Side-chain changes in a minibinder against a SAM-dependent methyltransferase

The binder covered a mixed surface of helices, loops and strand on its target, a SAM-dependent methyltransferase from Bacteroidota. Acidic side chains lay there among aliphatic and aromatic ones. The 94-residue minibinder met them with its first helix, its fourth helix and a C-terminal loop. All structures and binding effects described here were computed, and none was measured.

Target sequence: MKDNFSHQSANYANFRPQYPKAIFDEIKKHLNSTKNSWDCATGNGQVASELSKFFDLVKATDISENQLKQAPKISNINYSIQPAENVDFPDHFFDLITVAQALHWFDFDLFYAEVKRTLKPDGIIAILGYSLFRSNPETNKIIDHFYYDVIGSSWDEERKYLDDAYASIPFPCQEIATPEVNFKEEWEFERLIGYLKTWSAVKHFSDKHGFNPVDDIFEELRESFGGKNSIEFPIIFKIGKLF

Starting binder sequence: EEELTEEEEERERRRQLALTILRRMAERSGKEELERIVRNYEESDDNEALMRELERFMDDNFDDDDDDDRRDYRIQYRKIKVMLFDDDDYYDPP

In silico complex, binder last:
């Protein structure tokens, strides 16, 4: 409960899942070149860091300076504050554009216009996301009620896109078939609680009501989840080419 | 003297990006109220006043019958807020 913002930021990164290596292995199969990539809305640089391992150059953009400050300093990653819908990159520059966990925040038409402009004709775009986790049935009942009913009105409207796995977001690209990818780990109870407390809707709820709603479900979750249990994140994973 | 620190240069860059978004909102909407908000901000550079005016605009013009317009204003408002105040809620995952 007592963490300052800097300390919270470090704990925040530890609580959240990372995309499995299989996603990047699949992306590589479809690349004709690994010279330039753009990690759009990079956040704290998780995906950009993975791309830096096999690209000559990673351009990583976000509009949040706080997120970029948390990103690792890696020599072939160039971080800059730019919106997804209006960037200063050259035409036909990127072999790969990635968007992880952020597409639902974009103005779709403007973003895809920048994708079409900056992506090479033989380049690819990869869309990544993860949605509400699954655990055991009793935990799922508690979490579903919490997510949809207790803090439901505290989510931004755009959360609905993750709820349908981006089915309602336009993808004006020639879609390439991708394998199903799931992220499954065993988490300690403390990690589950810490993760729930990172949710923006929990923060919004807390600001409005003056208490943290995770505390209201703490004992129920302790009983259902136990000290340690499985956590599985459904992964959104789309790859596309320009038409 | 025009001595801008690295931090001041970055703040000015973010302000110009936010202003680009704001002007686009006004152009796409055709609404005189947004054009006035743009002019007020260009003259004042008052970030707090801008956000209050945008909030009032959205309150006055929010229309449940037009989901696309409602979403468009909401996402632009949020981007402007992040850029001007370095609010990092914008990209908060589930």
């Amino acid at each position: 409960m007592k963490d300052n913002f800097s300390h919270q930021s470090a704990n925040y990164a530890n609580f959240r899942p990372q995309y499995p290596k299989a996603i990047f292995d699949e992306i590589k199969k479809h690349l004709n070149s690994t010279k330039n990539s753009w990690d759009c809305a990079t956040g704290n640089g998780q995906v950009a860091s993975e791309l830096s391992k096999f690209f000559d150059l990673v351009k990583a953009t976000d509009i949040s300076e706080n997120q970029l400050k948390q990103a690792p300093k890696i020599s072939n990653i160039n971080y800059s504050i730019q919106p997804a819908e209006n960037v200063d990159f050259p035409d036909h520059f990127f072999d790969l554009i990635t968007v992880a966990q952020a597409l639902h925040w974009f103005d779709f038409d403007l973003f895809y216009a920048e994708v079409k402009r900056t992506l090479k004709p033989d380049g690819i775009i990869a869309i990544l996301g993860y949605s509400l986790f699954r655990s055991n049935p009793e935990t799922n009942k508690i979490i579903d009620h919490f997510y949809y009913d207790v803090i439901g009105s505290s989510w931004d409207e755009e959360r609905k896109y993750l709820d349908d796995a981006y089915a309602s977001i336009p993808f004006p690209c020639q879609e390439i078939a991708t394998p199903e990818v799931n992220f499954k780990e065993e988490w300690e109870f403390e990690r589950l609680i810490g993760y729930l407390k990172t949710w923006s809707a929990v923060k919004h709820f807390s600001d409005k009501h003056g208490f943290n709603p995770v505390d209201d479900i703490f004992e129920e979750l302790r009983e259902s989840f136990g000290g340690k249990n499985s956590i599985e994140f459904p992964i959104i994973f789309k790859i596309g080419k320009l038409f | 003297e025009e001595e801008l620190t690295e931090e001041e240069e970055e703040r000015e860059r973010r302000r110009q990006l936010a202003l680009t978004i704001l002007r686009r909102m006004a152009e796409r909407s055709g609404k005189e109220e947004l054009e006035r908000i743009v002019r007020n901000y260009e003259e004042s550079d008052d970030n707090e006043a801008l956000m209050r005016e945008l909030e009032r605009f959205m309150d006055d013009n929010f229309d449940d019958d037009d989901d696309d317009d409602r979403r468009d204003y909401r996402i632009q408002y949020r981007k402007i807020k992040v850029m001007l105040f370095d609010d990092d809620d914008y990209y908060d995952p589930p």

Each step was made from, and compared with, the best design up to that point, called the baseline.

1. Changing binder Asp72 to Lys raised predicted affinity. In the fourth helix, the aspartate had held a negative charge close to target Asp107. The lysine only grazed that residue, so the gain probably came more from relief of repulsion than from a new pairing. Nearby, binder Lys79 gained a hydrogen bond to the backbone of target Trp105. Lys72 entered the baseline.

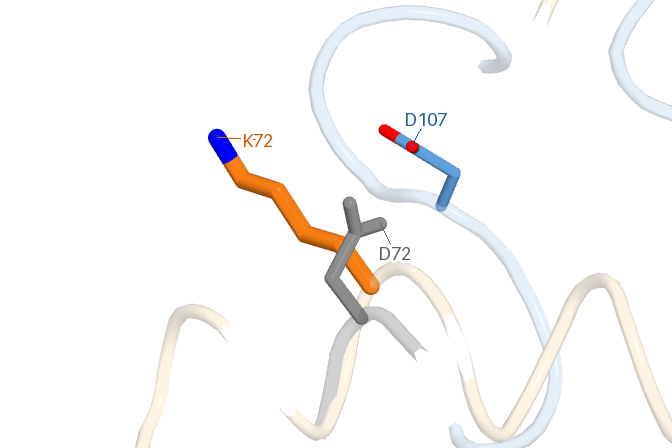
Binder Asp72 to Lys beside target Asp107, with the old side chain in gray, the new one in orange and the target residue in blue. The close-ups each come from a single predicted structure, whose polar contacts are dashed; the text goes by what most predictions agree on, which may be fewer bonds.

2. Replacing binder Arg74 with Tyr was computed to be unfavorable. This fourth-helix arginine had rested against target Glu157 and formed a salt bridge with Glu158. Tyrosine gave up both for a hydrogen bond to target Asp156, apparently a poor exchange for a positive charge on such an acidic stretch. Arg74 stayed.

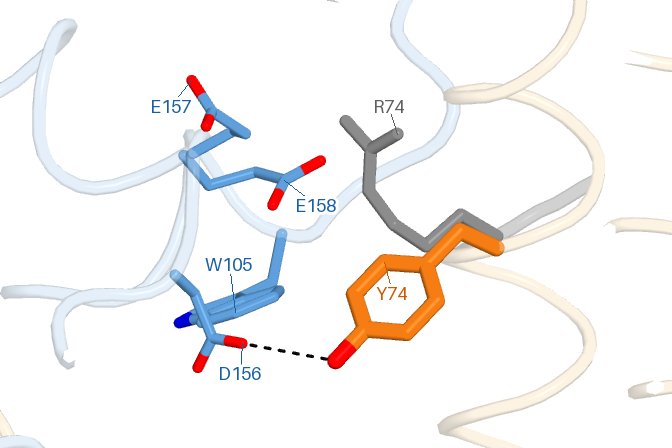
Binder Arg74 to Tyr, with target Trp105, Asp156, Glu157 and Glu158.

3. Binder Leu17 to Val and Asp86 to Asn, made together, were predicted to stabilize the complex. In the first helix, leucine had leaned on target Ile81, whereas the shorter valine only brushed Ile81 and Pro83. In the loop, asparagine removed a negative charge near target Glu65, kept the backbone hydrogen bond to target Asn66 and also bonded to it through its side chain. The loop change offered the readier explanation, but neither was tested alone. Both were carried forward.

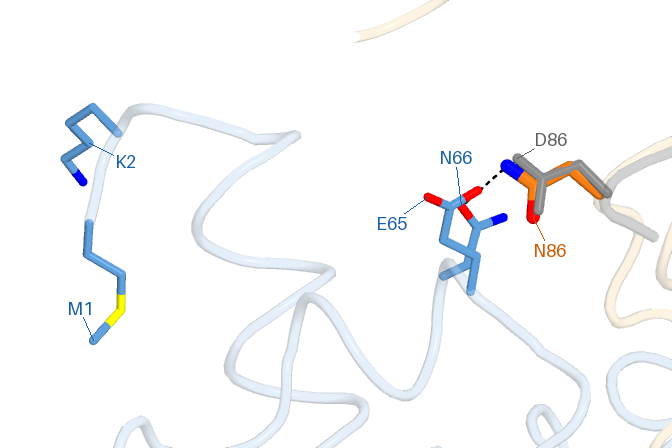
Binder Asp86 to Asn, with target residues including Glu65 and Asn66.

4. With binder Val82 changed to Ile, predicted affinity was about the same. Valine, in the fourth helix, had touched target Ile63 and Ser64, while isoleucine lay against Ile63 alone. The extra carbon seemed to add little useful packing, and the baseline kept valine.

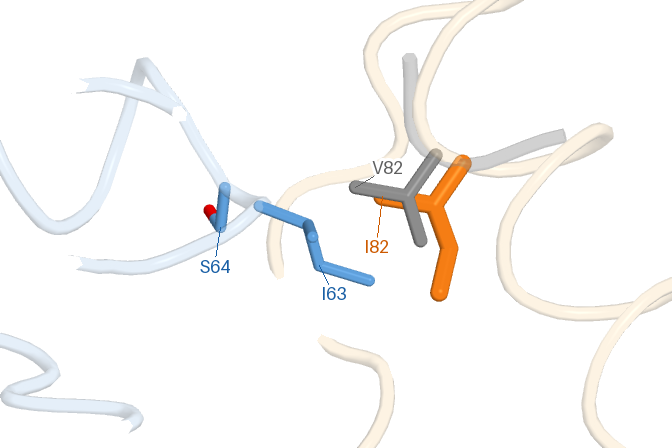
Binder Val82 to Ile, with target Ile63 and Ser64.

5. The change of binder Tyr91 to Lys ranked worse. The loop tyrosine had hydrogen-bonded to target Asp62 and lain against both Asp62 and Gln67. Lysine kept the Gln67 contact and made a salt bridge with Asp62. A flexible charged group is costly to pull out of water, which may explain why the salt bridge did not make up for the ring. The change was dropped.

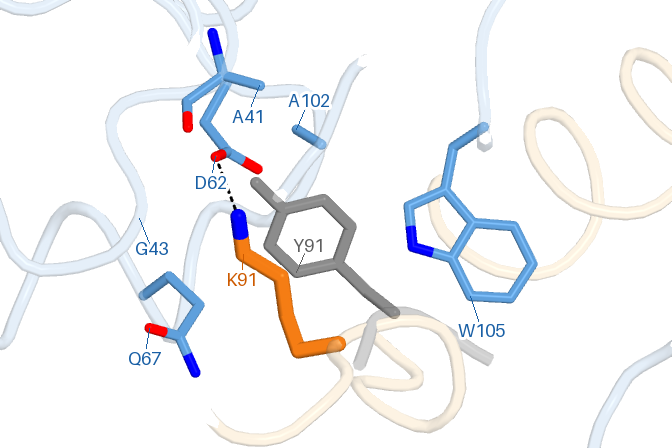
Binder Tyr91 to Lys, with target residues including Asp62, Gln67 and Trp105.

6. Predicted affinity fell sharply when binder Arg71 became Gly. From the fourth helix, arginine had hydrogen-bonded to the backbone of target His104 and Phe106 and to Tyr161, nestled against Phe108 and Tyr161, and paired with Glu158. Glycine retained only a faint contact with Glu158, and the binder shifted on the target. Losing this network probably removed an anchor, and glycine may also have loosened the helix. Arg71 was retained.

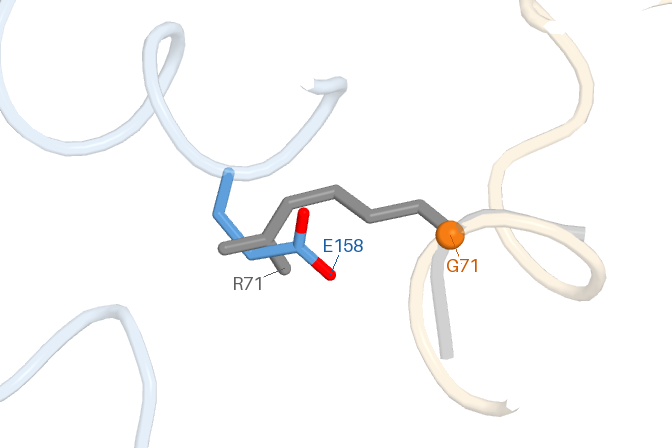
Binder Arg71 to Gly near target Glu158, with the old binder laid onto the new pose.

7. Binder Arg24 to Thr was computed to be roughly neutral. The first-helix arginine had hydrogen-bonded to the backbone of target Glu85 and touched Asn86. Threonine bonded to Asn86 instead, and binder Arg28 gained a salt bridge with target Asp109, while some packing was lost elsewhere. The exchanges appeared to cancel, and the baseline stood.

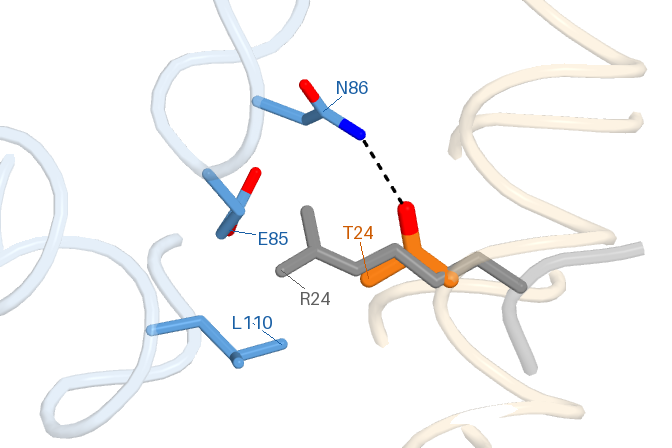
Binder Arg24 to Thr, with target Glu85, Asn86 and Leu110.

8. Trimming binder Ile21 to Ala left the ranking essentially unchanged. The isoleucine, also in the first helix, had sat against target Pro83, and alanine made no lasting contact with the target. That small hydrophobic contact therefore seemed dispensable, or was offset by adjustments elsewhere. Ile21 remained.

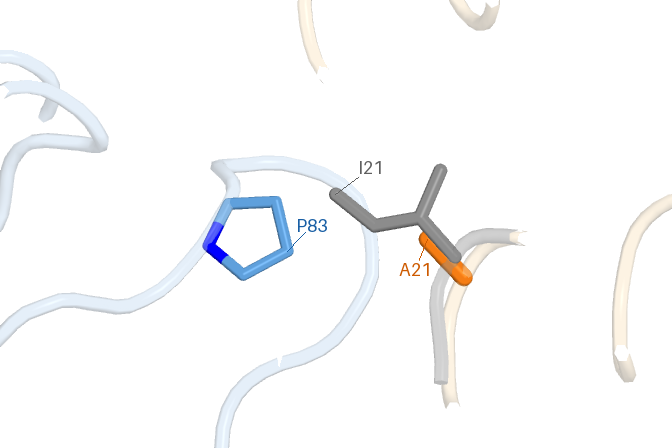
Binder Ile21 to Ala, with target Pro83.

9. Changing binder Asp89 to Tyr made no clear difference to predicted affinity. The loop aspartate had been near the like charge of target Asp207, and tyrosine found no steady partner. Removing a possible repulsion was thus not enough at this position, and the change was not kept.

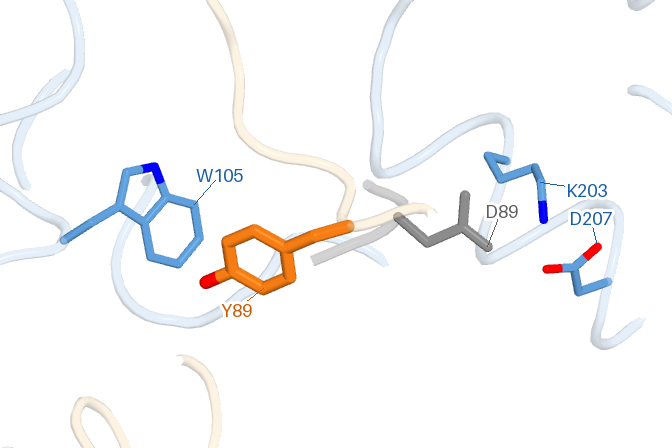
Binder Asp89 to Tyr, with target Trp105, Lys203 and Asp207.

10. A design combining binder Arg71 to Pro with Pro94 to Leu was far inferior by the score. Proline at 71 lost the arginine's network and merely skimmed target Glu157 and Glu158. At the chain's end, Pro94 had touched target Arg159 and Leu162. Leucine reached a wider patch, including Tyr147, Trp155 and Trp199, and its backbone bonded to target Arg16, Gln101 and Tyr130. Given step 6, loss of Arg71 was the likelier cause, perhaps worsened by proline in a helix, though the leucine's own effect remained unknown. Neither change was adopted.

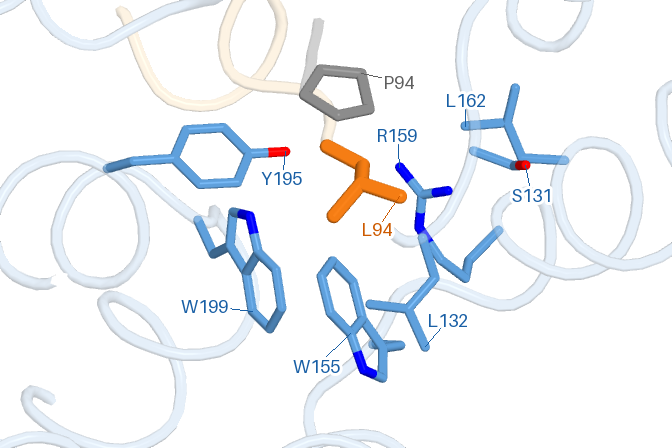
Binder Pro94 to Leu, with target residues including Trp155, Arg159, Leu162 and Trp199.

11. Together, binder Ile75 to Ala and Arg78 to Gly were predicted to destabilize the complex greatly. Isoleucine had fitted against target Phe106 and Asp107, and arginine had lain along Trp105. Alanine made only glancing contact with target Trp105 and Glu158, and glycine had no steady contact. Stripping neighboring turns of the fourth helix probably left this aromatic loop poorly covered, but the loss could not be divided between the changes. Both were discarded.

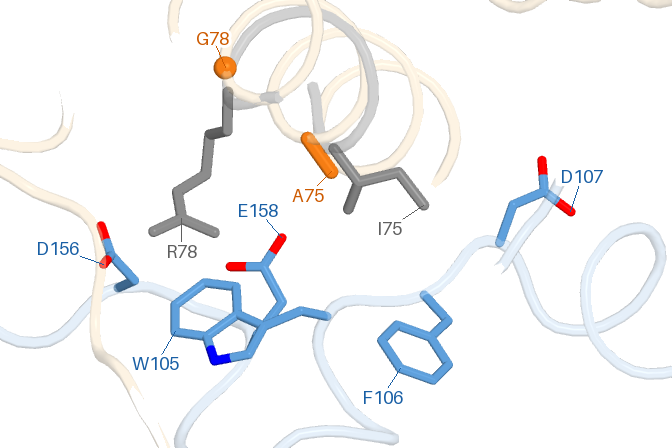
Binder Ile75 to Ala and Arg78 to Gly, with target Trp105, Phe106, Asp107, Asp156 and Glu158.

12. Binder Glu10 to Met, Phe62 to Tyr, Tyr77 to Ile and Val82 to Ile ranked better as a group. In the first helix, glutamate had formed a salt bridge with target Lys69 but also pressed against the like-charged Glu65. Methionine gave up the bridge, shed the repulsion and settled against target Glu65 and Ile81. Binder positions 62 and 77, in the third and fourth helices, had no steady target contact before or after. Ile82 touched target Ile63, as in step 4, where it had been neutral alone. Met10 was thus a plausible contributor, although effects within the binder could not be excluded. All four joined the baseline.

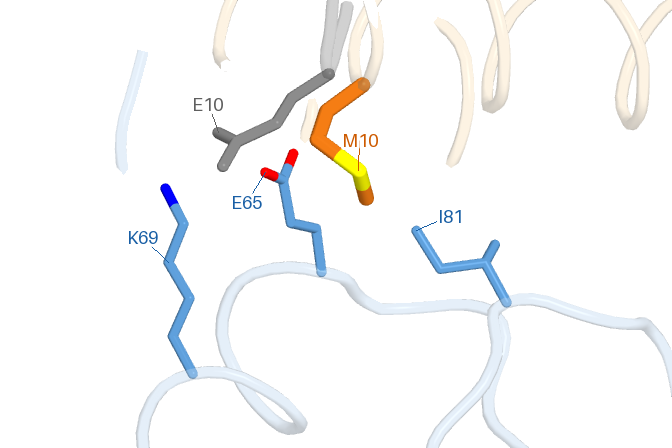
Binder Glu10 to Met, with target Glu65, Lys69 and Ile81.

13. Predicted affinity rose when binder Met83 was changed to Leu. Methionine, late in the fourth helix, had reached target Ile63 and Ile81, while leucine touched only Ile63. Around it, binder Arg14 gained contact with target Ile81, and binder Ile82 with target Ser64. The less flexible leucine may have let its neighbors fit more closely, though its own contacts did not explain the gain. Leu83 was carried forward.

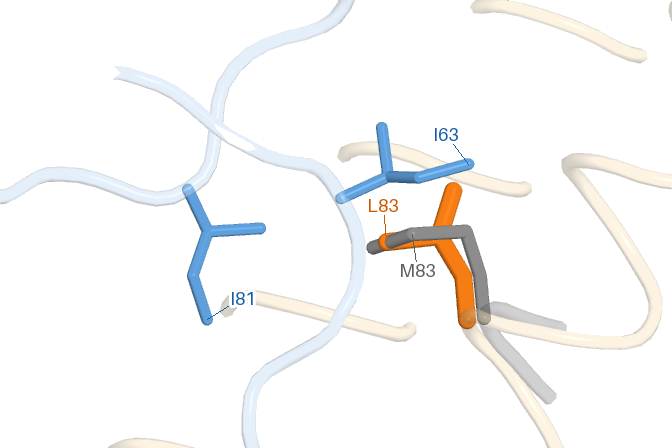
Binder Met83 to Leu, with target Ile63 and Ile81.

14. Binder Arg13 to Ile ranked level with the baseline. The first-helix arginine had made no sustained contact with the target, whereas isoleucine reached target Ile81. Binder Met10 and Arg14 already touched that residue, so further cover may have had little to offer. Arg13 stayed.

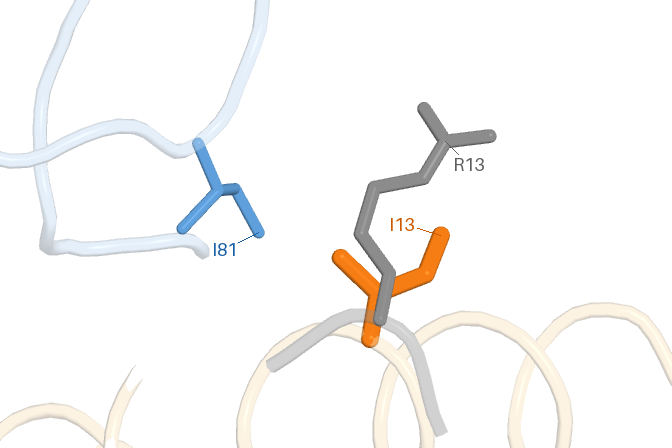
Binder Arg13 to Ile, with target Ile81.

15. Replacing binder Lys79 with Ile was computed to be strongly unfavorable. The fourth-helix lysine had lain against target Ile63 while forming a salt bridge with Glu85 and a hydrogen bond to the backbone of Trp105. Isoleucine preserved only the Ile63 contact. This suggested that the site needed the charged tip and that hydrophobic bulk could not stand in for it. Lys79 was retained.

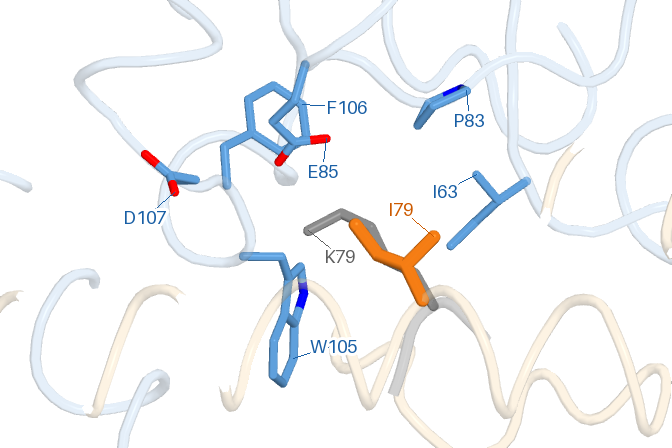
Binder Lys79 to Ile, with target residues including Ile63, Glu85 and Trp105.

16. Changing binder Pro94 to Ser left predicted affinity about where it was. The terminal proline had rested on target Tyr130, and serine scarcely reached target Gln101. The proline's packing seemed to contribute little, and the baseline was unchanged.

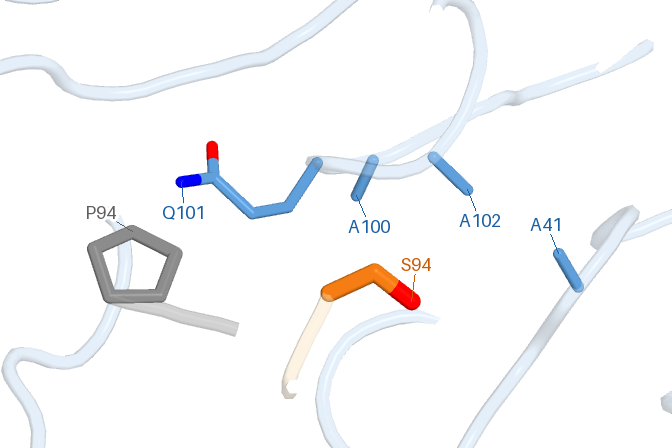
Binder Pro94 to Ser near target Ala41, Ala100, Gln101 and Ala102, with the old binder laid onto the new pose.

The best design overall came from step 13. It ranked far better than the start, and its interface was predicted with confidence. It carried Glu10 to Met, Leu17 to Val, Phe62 to Tyr, Asp72 to Lys, Tyr77 to Ile, Val82 to Ile, Met83 to Leu and Asp86 to Asn.

Final binder sequence: EEELTEEEEMRERRRQVALTILRRMAERSGKEELERIVRNYEESDDNEALMRELERFMDDNYDDDDDDDRRKYRIQIRKIKILLFNDDDYYDPP

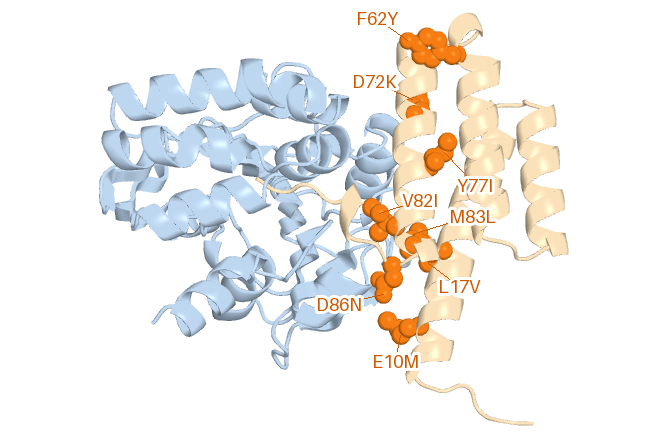
The final complex, with the target in pale blue, the binder in pale orange and the side chains that differ from the start as orange spheres.

Against this target, the predictions favored a fourth helix bearing long, positively charged side chains. Binder Arg71 and Lys79 mattered most clearly, each combining packing with hydrogen bonding to the target backbone from His104 to Phe106. Binder Arg74 suited target Glu157 and Glu158. The predictions also favored keeping binder Ile75 and Arg78, tested only as a pair, over target Trp105 to Asp107. Beside target Ile63, they accepted Val or Ile at binder position 82 and preferred Leu to Met at 83. In the binder's loop, they preferred Tyr to Lys at 91.

The better-ranked designs avoided acidic side chains beside target Asp107 and Glu65, using Lys at binder position 72 and, within combined changes, Asn at 86 and Met at 10. Binder positions 13, 21, 24, 89 and 94 each tolerated a substitution without predicted gain. The predictions weighed most heavily against putting glycine or proline in place of the fourth helix's contacting arginines, and against trading the charge of Lys79 for a purely hydrophobic side chain.